# Touring the Interface Between a Minibinder and an Archaeal CYTH Domain

Our target was a CYTH domain-containing protein from Archaea, and the binder was a 68-residue minibinder. Everything you'll hear, structures and binding outcomes alike, was computed by a model; nothing was measured.

Target sequence: MLKIEVRELKYKGNLKELAGKYSPDFNLLENELGIKKYYLIEQEGESRIEISLLQEKKFYKENQNPVLFVSADSQERAKQKVEEVVEKFGVETEDITQRVLYDLVVKGFVANRRWN

Starting design: PPEEERITAEDLREYLRRLAEEEGDELADIVLRALSDEELEEYVRLAKAEIRARRRRRAGRGGRRAAQ

## The starting pose

In the modelled complex, three binder helices covered a largely greasy target surface. Binder Y15 sat over target F109 and W115 and hydrogen-bonded to the backbone of L104 and F109. Binder L27 and V31 met target L104, while L46 and Y43 covered V106. Charge framed this patch: binder E26 paired with target K37, and binder R33 with target E50. This design was our first reference, and each variant was judged against the reference of its moment.

## Around target L104 and the N-terminus

The first variant was L27N/E50R. If these mutations were made, binding to the target was predicted to be much poorer. L27 had rested on target L104, and E50 had hydrogen-bonded to target Y102 beside V106 and V110. The model settled on no reliable pose, so the new contacts can't be read. A plausible reason is that polar asparagine suited greasy L104 badly. The reference stayed.

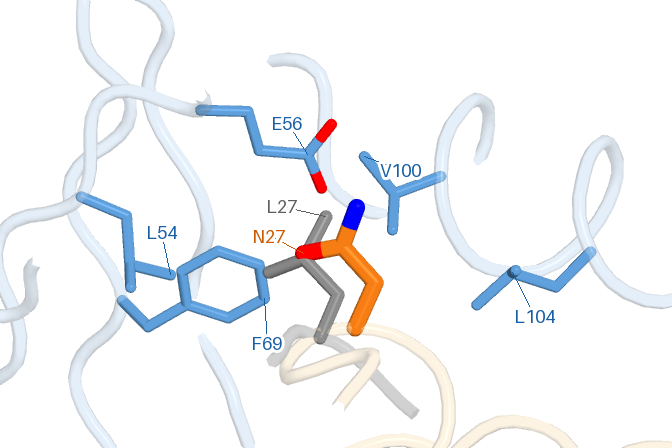
Close-up of L27N with target L54, E56, F69, V100 and L104; the old side chain is gray, the new one orange and the target blue. Only one of the repeated predictions is pictured each time, with dashes for its possible hydrogen bonds; the text follows the consensus of the predictions, so the two can differ.

Next came L27M/E39D/Y43I. The predicted effect on binding was detrimental. M27 moved from target L104 to F69 and V100. D39 gave up E39's hydrogen bond to the backbone of target L2 and paired with K3 instead. I43 kept V105 but lost L2 and V106, perhaps because isoleucine is smaller than tyrosine. The three changes can't be separated, and the reference stood.

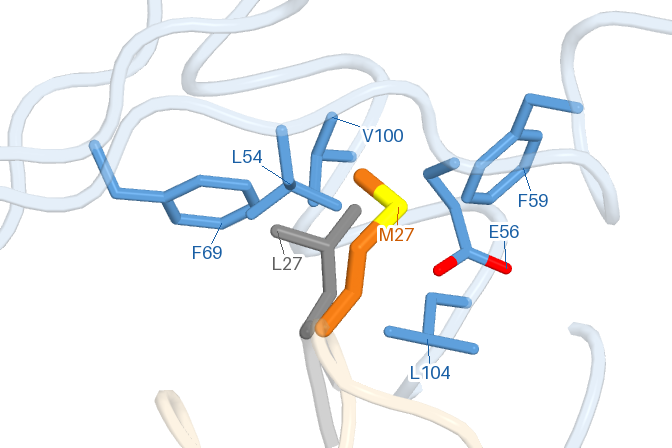
Close-up of L27M with target L54, E56, F59, F69, V100 and L104.

## The W115 edge and the K37 strand

Then we looked at E3M/Y15W/R18N. In this variant, the interaction with the target was predicted to be weakened. M3 gained target W115, but N18 lost it. W15 still covered G108, F109 and N112, yet dropped both backbone hydrogen bonds, which fits tryptophan's lack of a hydroxyl group. The reference was kept.

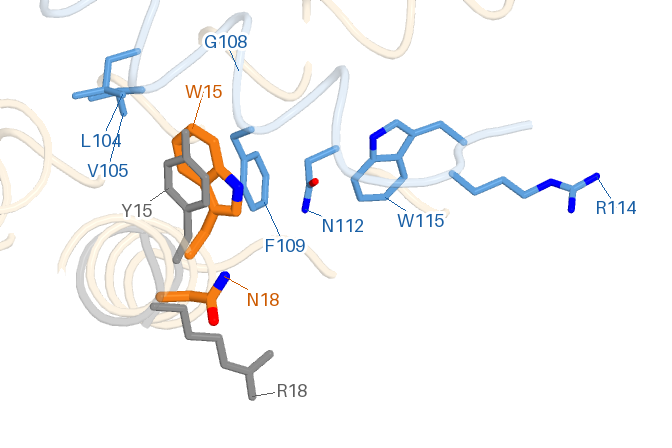
Close-up of Y15W and R18N with target L104, V105, G108, F109, N112, R114 and W115.

The following variant was R18T/D25I/E26Q. Once these mutations were introduced, the binder was predicted to be neither tighter nor weaker. T18 let go of target W115, I25 found no partner, and Q26 still touched K37 but without the salt bridge, since glutamine is uncharged. Those losses seemed affordable here, or offset one another. With no gain, the variant wasn't carried forward.

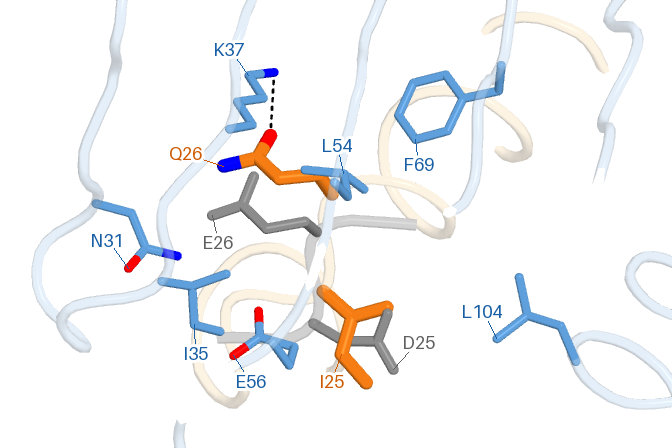
Close-up of E26Q and D25I with target N31, I35, K37, L54, E56, F69 and L104.

After that, E26V/Y43W. Here's my read: probably a loss in predicted affinity. V26 touched target K37 and L54 but gave up the salt bridge. W43 kept all of Y43's partners and added L101 and Y102, while neighboring L46 lost V106. So more contact didn't mean a better prediction; the lost charge pair may have contributed. The reference held.

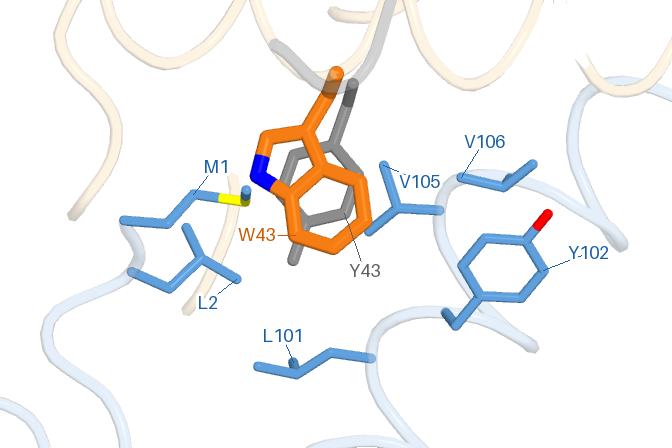
Close-up of Y43W with target M1, L2, L101, Y102, V105 and V106.

We stayed with that tyrosine in R18S/Y43L/I51R. If these mutations were made, binding was predicted to be poorer. S18 lost target W115, and L43 kept only V105 of Y43's three partners, plausibly because leucine offers less surface. R51 held V110 and reached N116. Which change did the harm isn't isolated. The reference was unchanged.

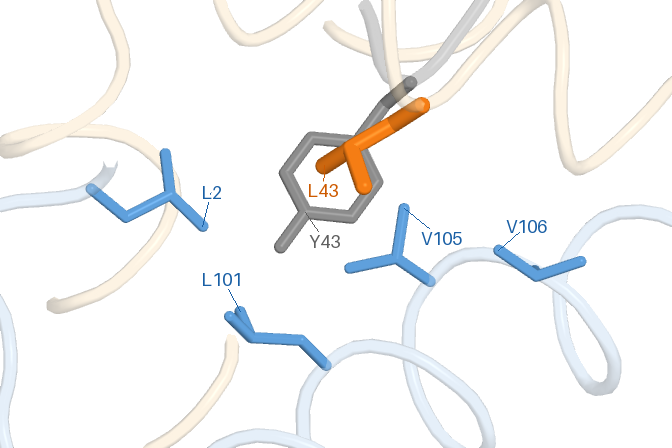
Close-up of Y43L with target L2, L101, V105 and V106.

## The greasy center of helices 3 and 4

L12W/V31W/L46E went straight into the hydrophobic center. The predicted effect on binding was strongly detrimental. L12 had covered target V105 and F109, V31 had met I4 and L104, and L46 had sat on V106. No dependable pose came back, so any reason is tentative: a charged glutamate would be poorly matched to V106. The reference remained.

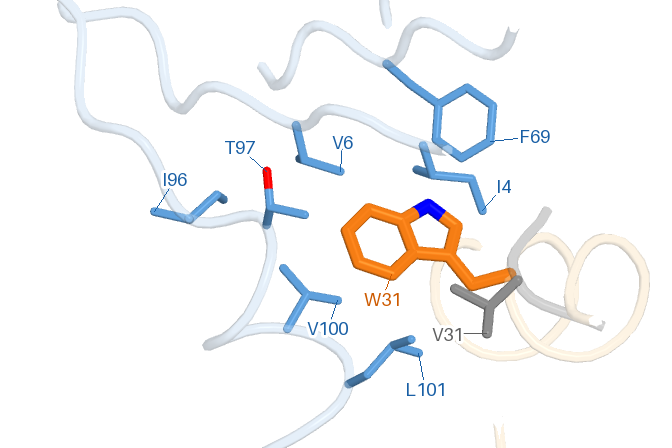
Close-up of V31W with target I4, V6, F69, I96, T97, V100 and L101.

A second aromatic at position 31 came with E14M/I30M/V31Y. In this variant, the interaction with the target was predicted to be much weakened. M30 kept target F69, and Y31 kept I4 and L104 while adding V100 and L101. Binder Y43, though, traded V106 for L101. These contacts don't explain so large a drop. We kept the reference.

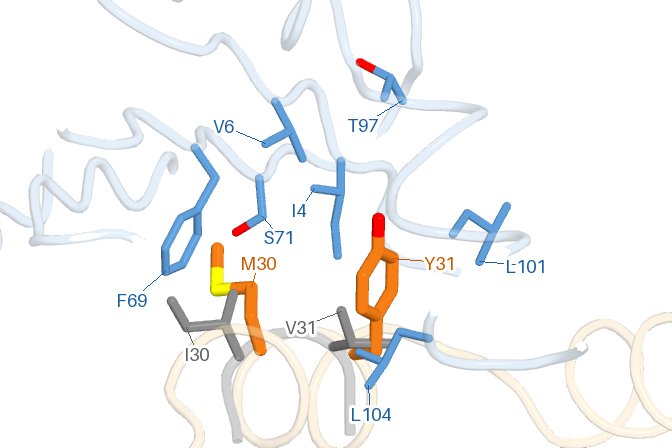
Close-up of V31Y and I30M with target I4, V6, F69, S71, T97, L101 and L104.

The next variant was L19V/L27A/L46E. Once these were introduced, the binder was predicted to be far weaker. A27 left target L104 for F59 and F69, E46 lost V106, and the whole pose shifted, costing Y15 its backbone hydrogen bonds to L104 and F109. Placing charge where leucine had met valine is one likely contributor. The reference stood.

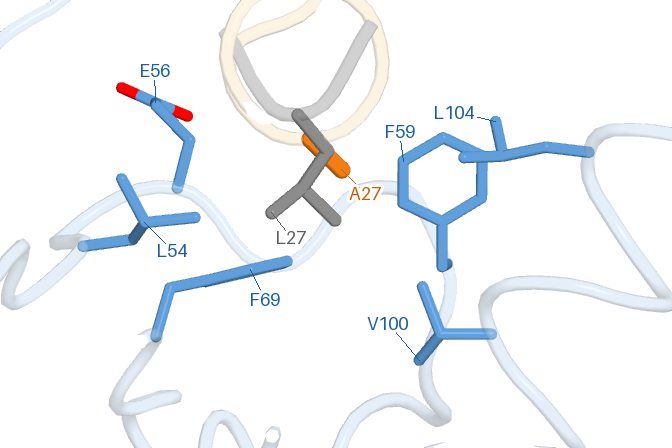
Close-up of L27A with target L54, E56, F59, F69, V100 and L104.

## Helix 4, end to end

E39D/I51R touched both ends of helix 4. Here's my read: probably a gain in predicted affinity. D39 exchanged E39's contacts with target M1 and L2 for a hydrogen bond to the backbone of M1. R51 left V110 and hydrogen-bonded to N116, a polar partner isoleucine couldn't have used. Each mutation had appeared before in a poorer variant, so company matters, and neither can claim the credit alone. Both were carried forward in a new reference.

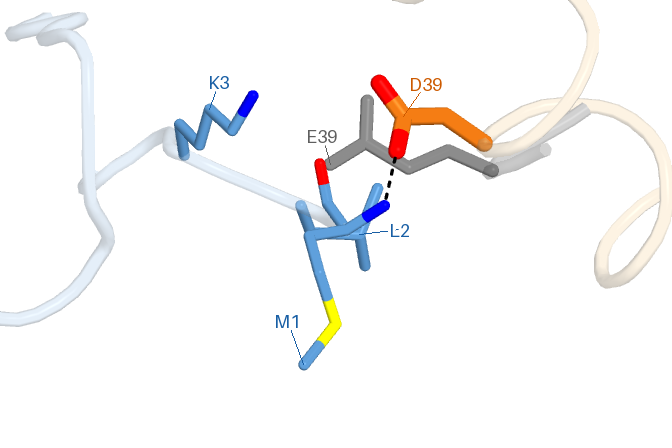
Close-up of E39D with target M1, L2 and K3.

On that background came I7L/L46N/R54M. If these mutations were made, binding was predicted to be much poorer. I7 had touched target F109, L46 had covered Y102 and V106, and R54 had lain along V110 and A111. The variant's pose was unreliable; polar asparagine facing V106 is a reasonable suspect, no more. The reference stayed.

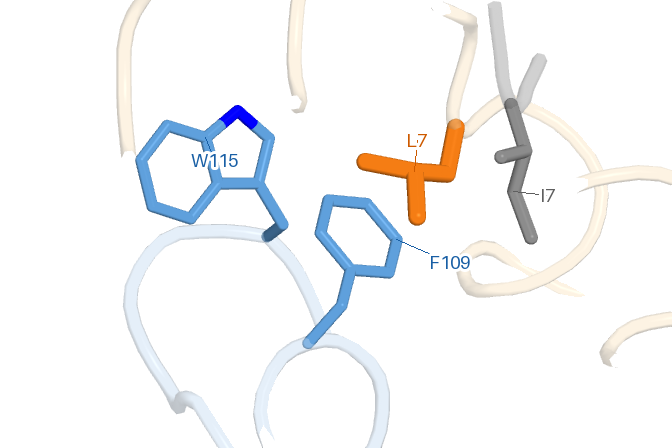
Close-up of I7L, with the variant laid onto the earlier design's pose, and target F109 and W115.

I30Q/A47F/R54K followed. The predicted effect on binding was strongly detrimental. Q30 kept target F69 and gained a hydrogen bond to S52. F47 reached Y102, V105 and V106, but K54 lost V110 and A111. The pose shifted, and binder D11 and L12 came away from F109. Phenylalanine's bulk in alanine's place may have forced that movement. The reference was retained.

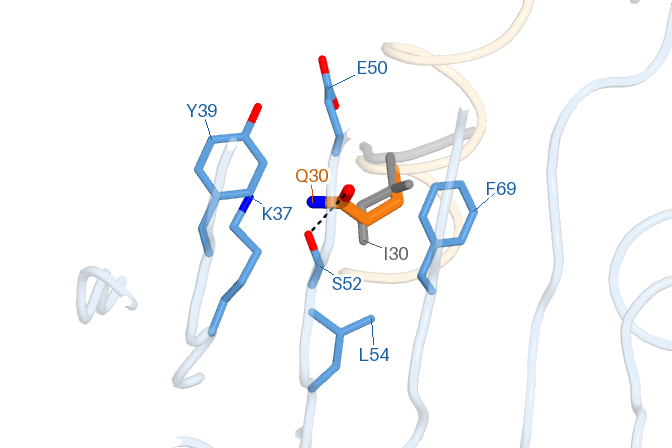
Close-up of I30Q with target K37, Y39, E50, S52, L54 and F69.

## From F109 across to the E50 strand

In the Y15E/R33A variant, the interaction with the target was predicted to be much weakened. E15 hydrogen-bonded to target N112 but lost F109, W115 and both backbone hydrogen bonds. A33 lost the salt bridge to E50, as uncharged alanine must. The two losses came together, so neither can be weighed alone. The reference didn't move.

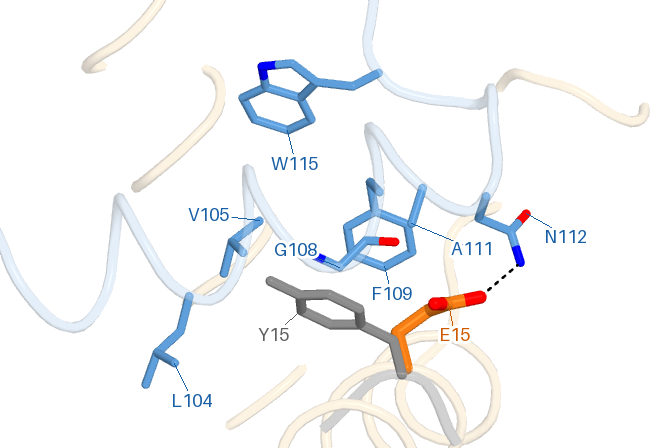
Close-up of Y15E with target L104, V105, G108, F109, A111, N112 and W115.

Next, L27R/V31L/A47V. Once these mutations were introduced, the binder was predicted to be tighter. R27 kept target F69 and L104 but lost V100; L31 held L101 and L104. V47 made fuller contact with V106 and F109, plausibly because valine is larger than alanine yet still greasy. No single mutation was isolated. All three joined D39 and R51 in the new reference.

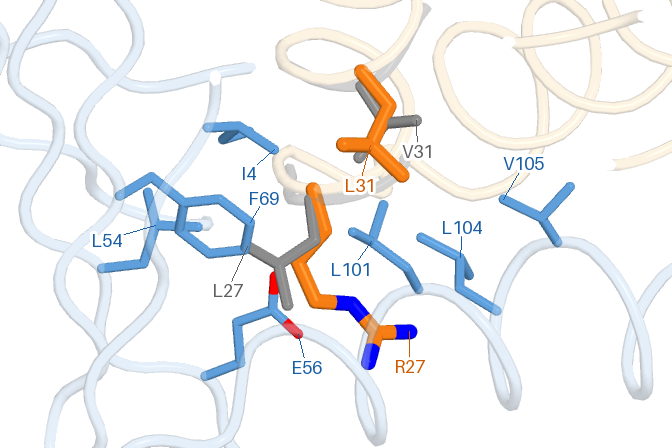
Close-up of L27R and V31L with target I4, L54, E56, F69, L101, L104 and V105.

D11G/A53R came after. Here's my read: probably a large loss in predicted affinity. D11 had touched target F109 and W115; G11, with no side chain, only grazed F109. R53 found no partner, as A53 had none. Elsewhere, R51 lost its hydrogen bond to N116. The reference was kept.

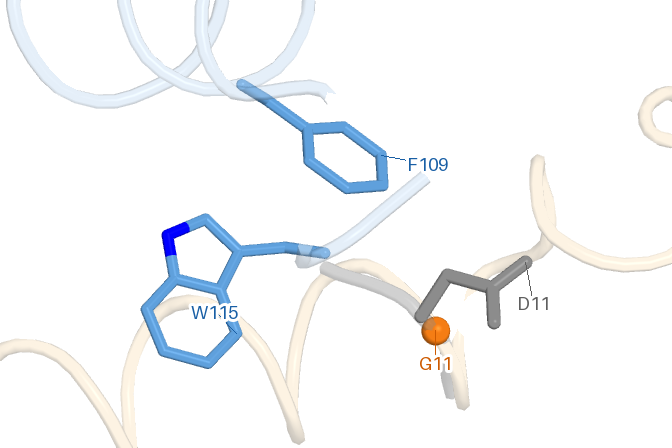
Close-up of D11G with target F109 and W115.

## Helix 4 and the R114 corner

Then E22A/A28L/V47M. If these mutations were made, binding was predicted to be much poorer. E22 had paired with target R114, A28 had only skimmed L104, and V47 had covered V106 and F109. The model offered no trustworthy pose. Losing E22's charge would remove the pairing with R114, but its share of the damage is unknown. The reference stayed.

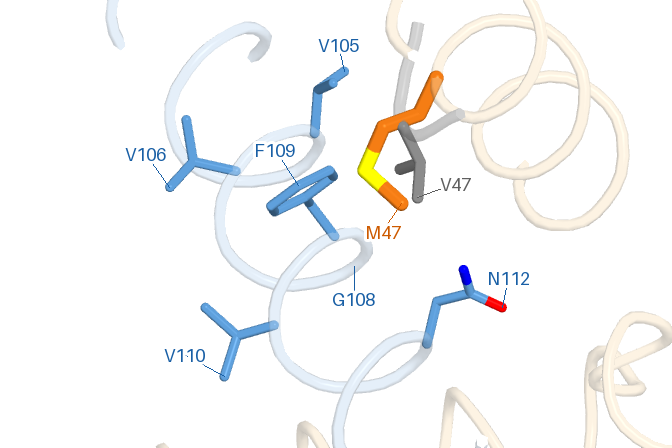
Close-up of V47M with target V105, V106, G108, F109, V110 and N112.

With D29W/L46F/R54E, the predicted effect on binding was strongly detrimental. W29 lost D29's salt bridge to target K37. F46 kept V106 and added Y102, while E54 lost V110, including R54's hydrogen bond to its backbone. Binder E22 also lost its pairing with R114. Lost charge pairs probably mattered more than the extra aromatic contact. The reference was not replaced.

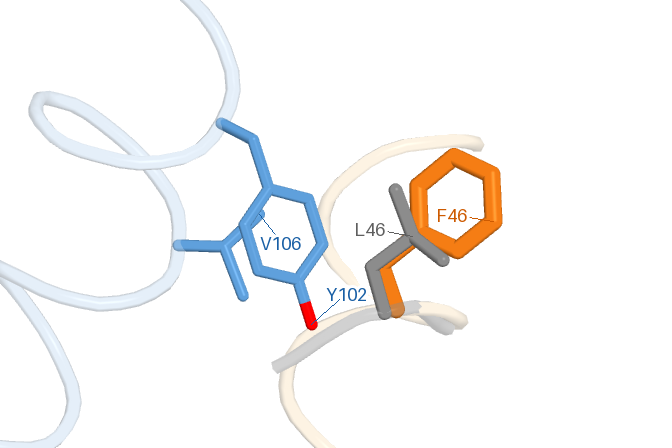
Close-up of L46F with target Y102 and V106.

That left the reference carrying L27R, V31L, E39D, A47V and I51R as the best design overall, predicted to bind far better than the start.

Final design: PPEEERITAEDLREYLRRLAEEEGDERADILLRALSDEDLEEYVRLVKAERRARRRRRAGRGGRRAAQ

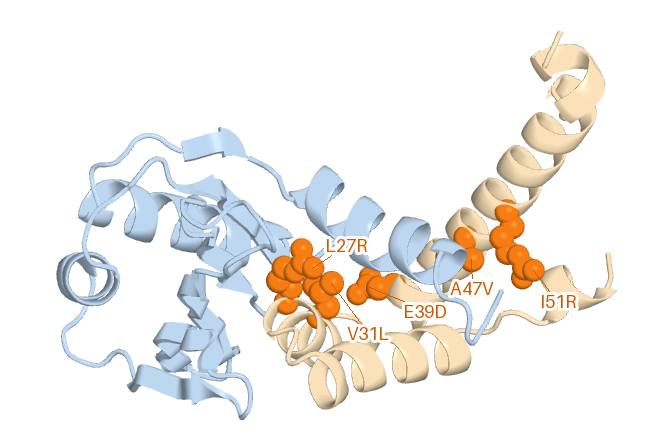
The whole final complex, with the target pale blue, the binder pale orange, and the side chains that differ from the start shown as orange spheres.

## What this target wants from a binder

The predictions favored a greasy center with polar, charged edges. Against target V106, they favored leucine at position 46: every variant with glutamate, asparagine or phenylalanine there fared far worse, though always alongside other changes. Position 47 seemed to want something modest and greasy; valine was in a better variant, phenylalanine and methionine in much poorer ones. At 31, leucine kept better company than tryptophan or tyrosine.

Tyrosine looked best left alone at 15, where it joined aromatic contact to backbone hydrogen bonds, and at 43, where isoleucine, leucine and tryptophan all came with losses. Position 27 favored arginine, which still touched F69 and L104, over asparagine, methionine or alanine.

Around the rim, acids suited target K37 and R114, and a base suited E50. Keeping D29, E22 and R33 is the cautious choice, though E26Q in company was neutral. R54 was best kept along V110, while D39 and R51 helped only as a pair, having each appeared in a poorer variant. What to avoid, on these predictions, is charge against V106, oversized rings at 31 or 47, and counting contacts as if more were always better.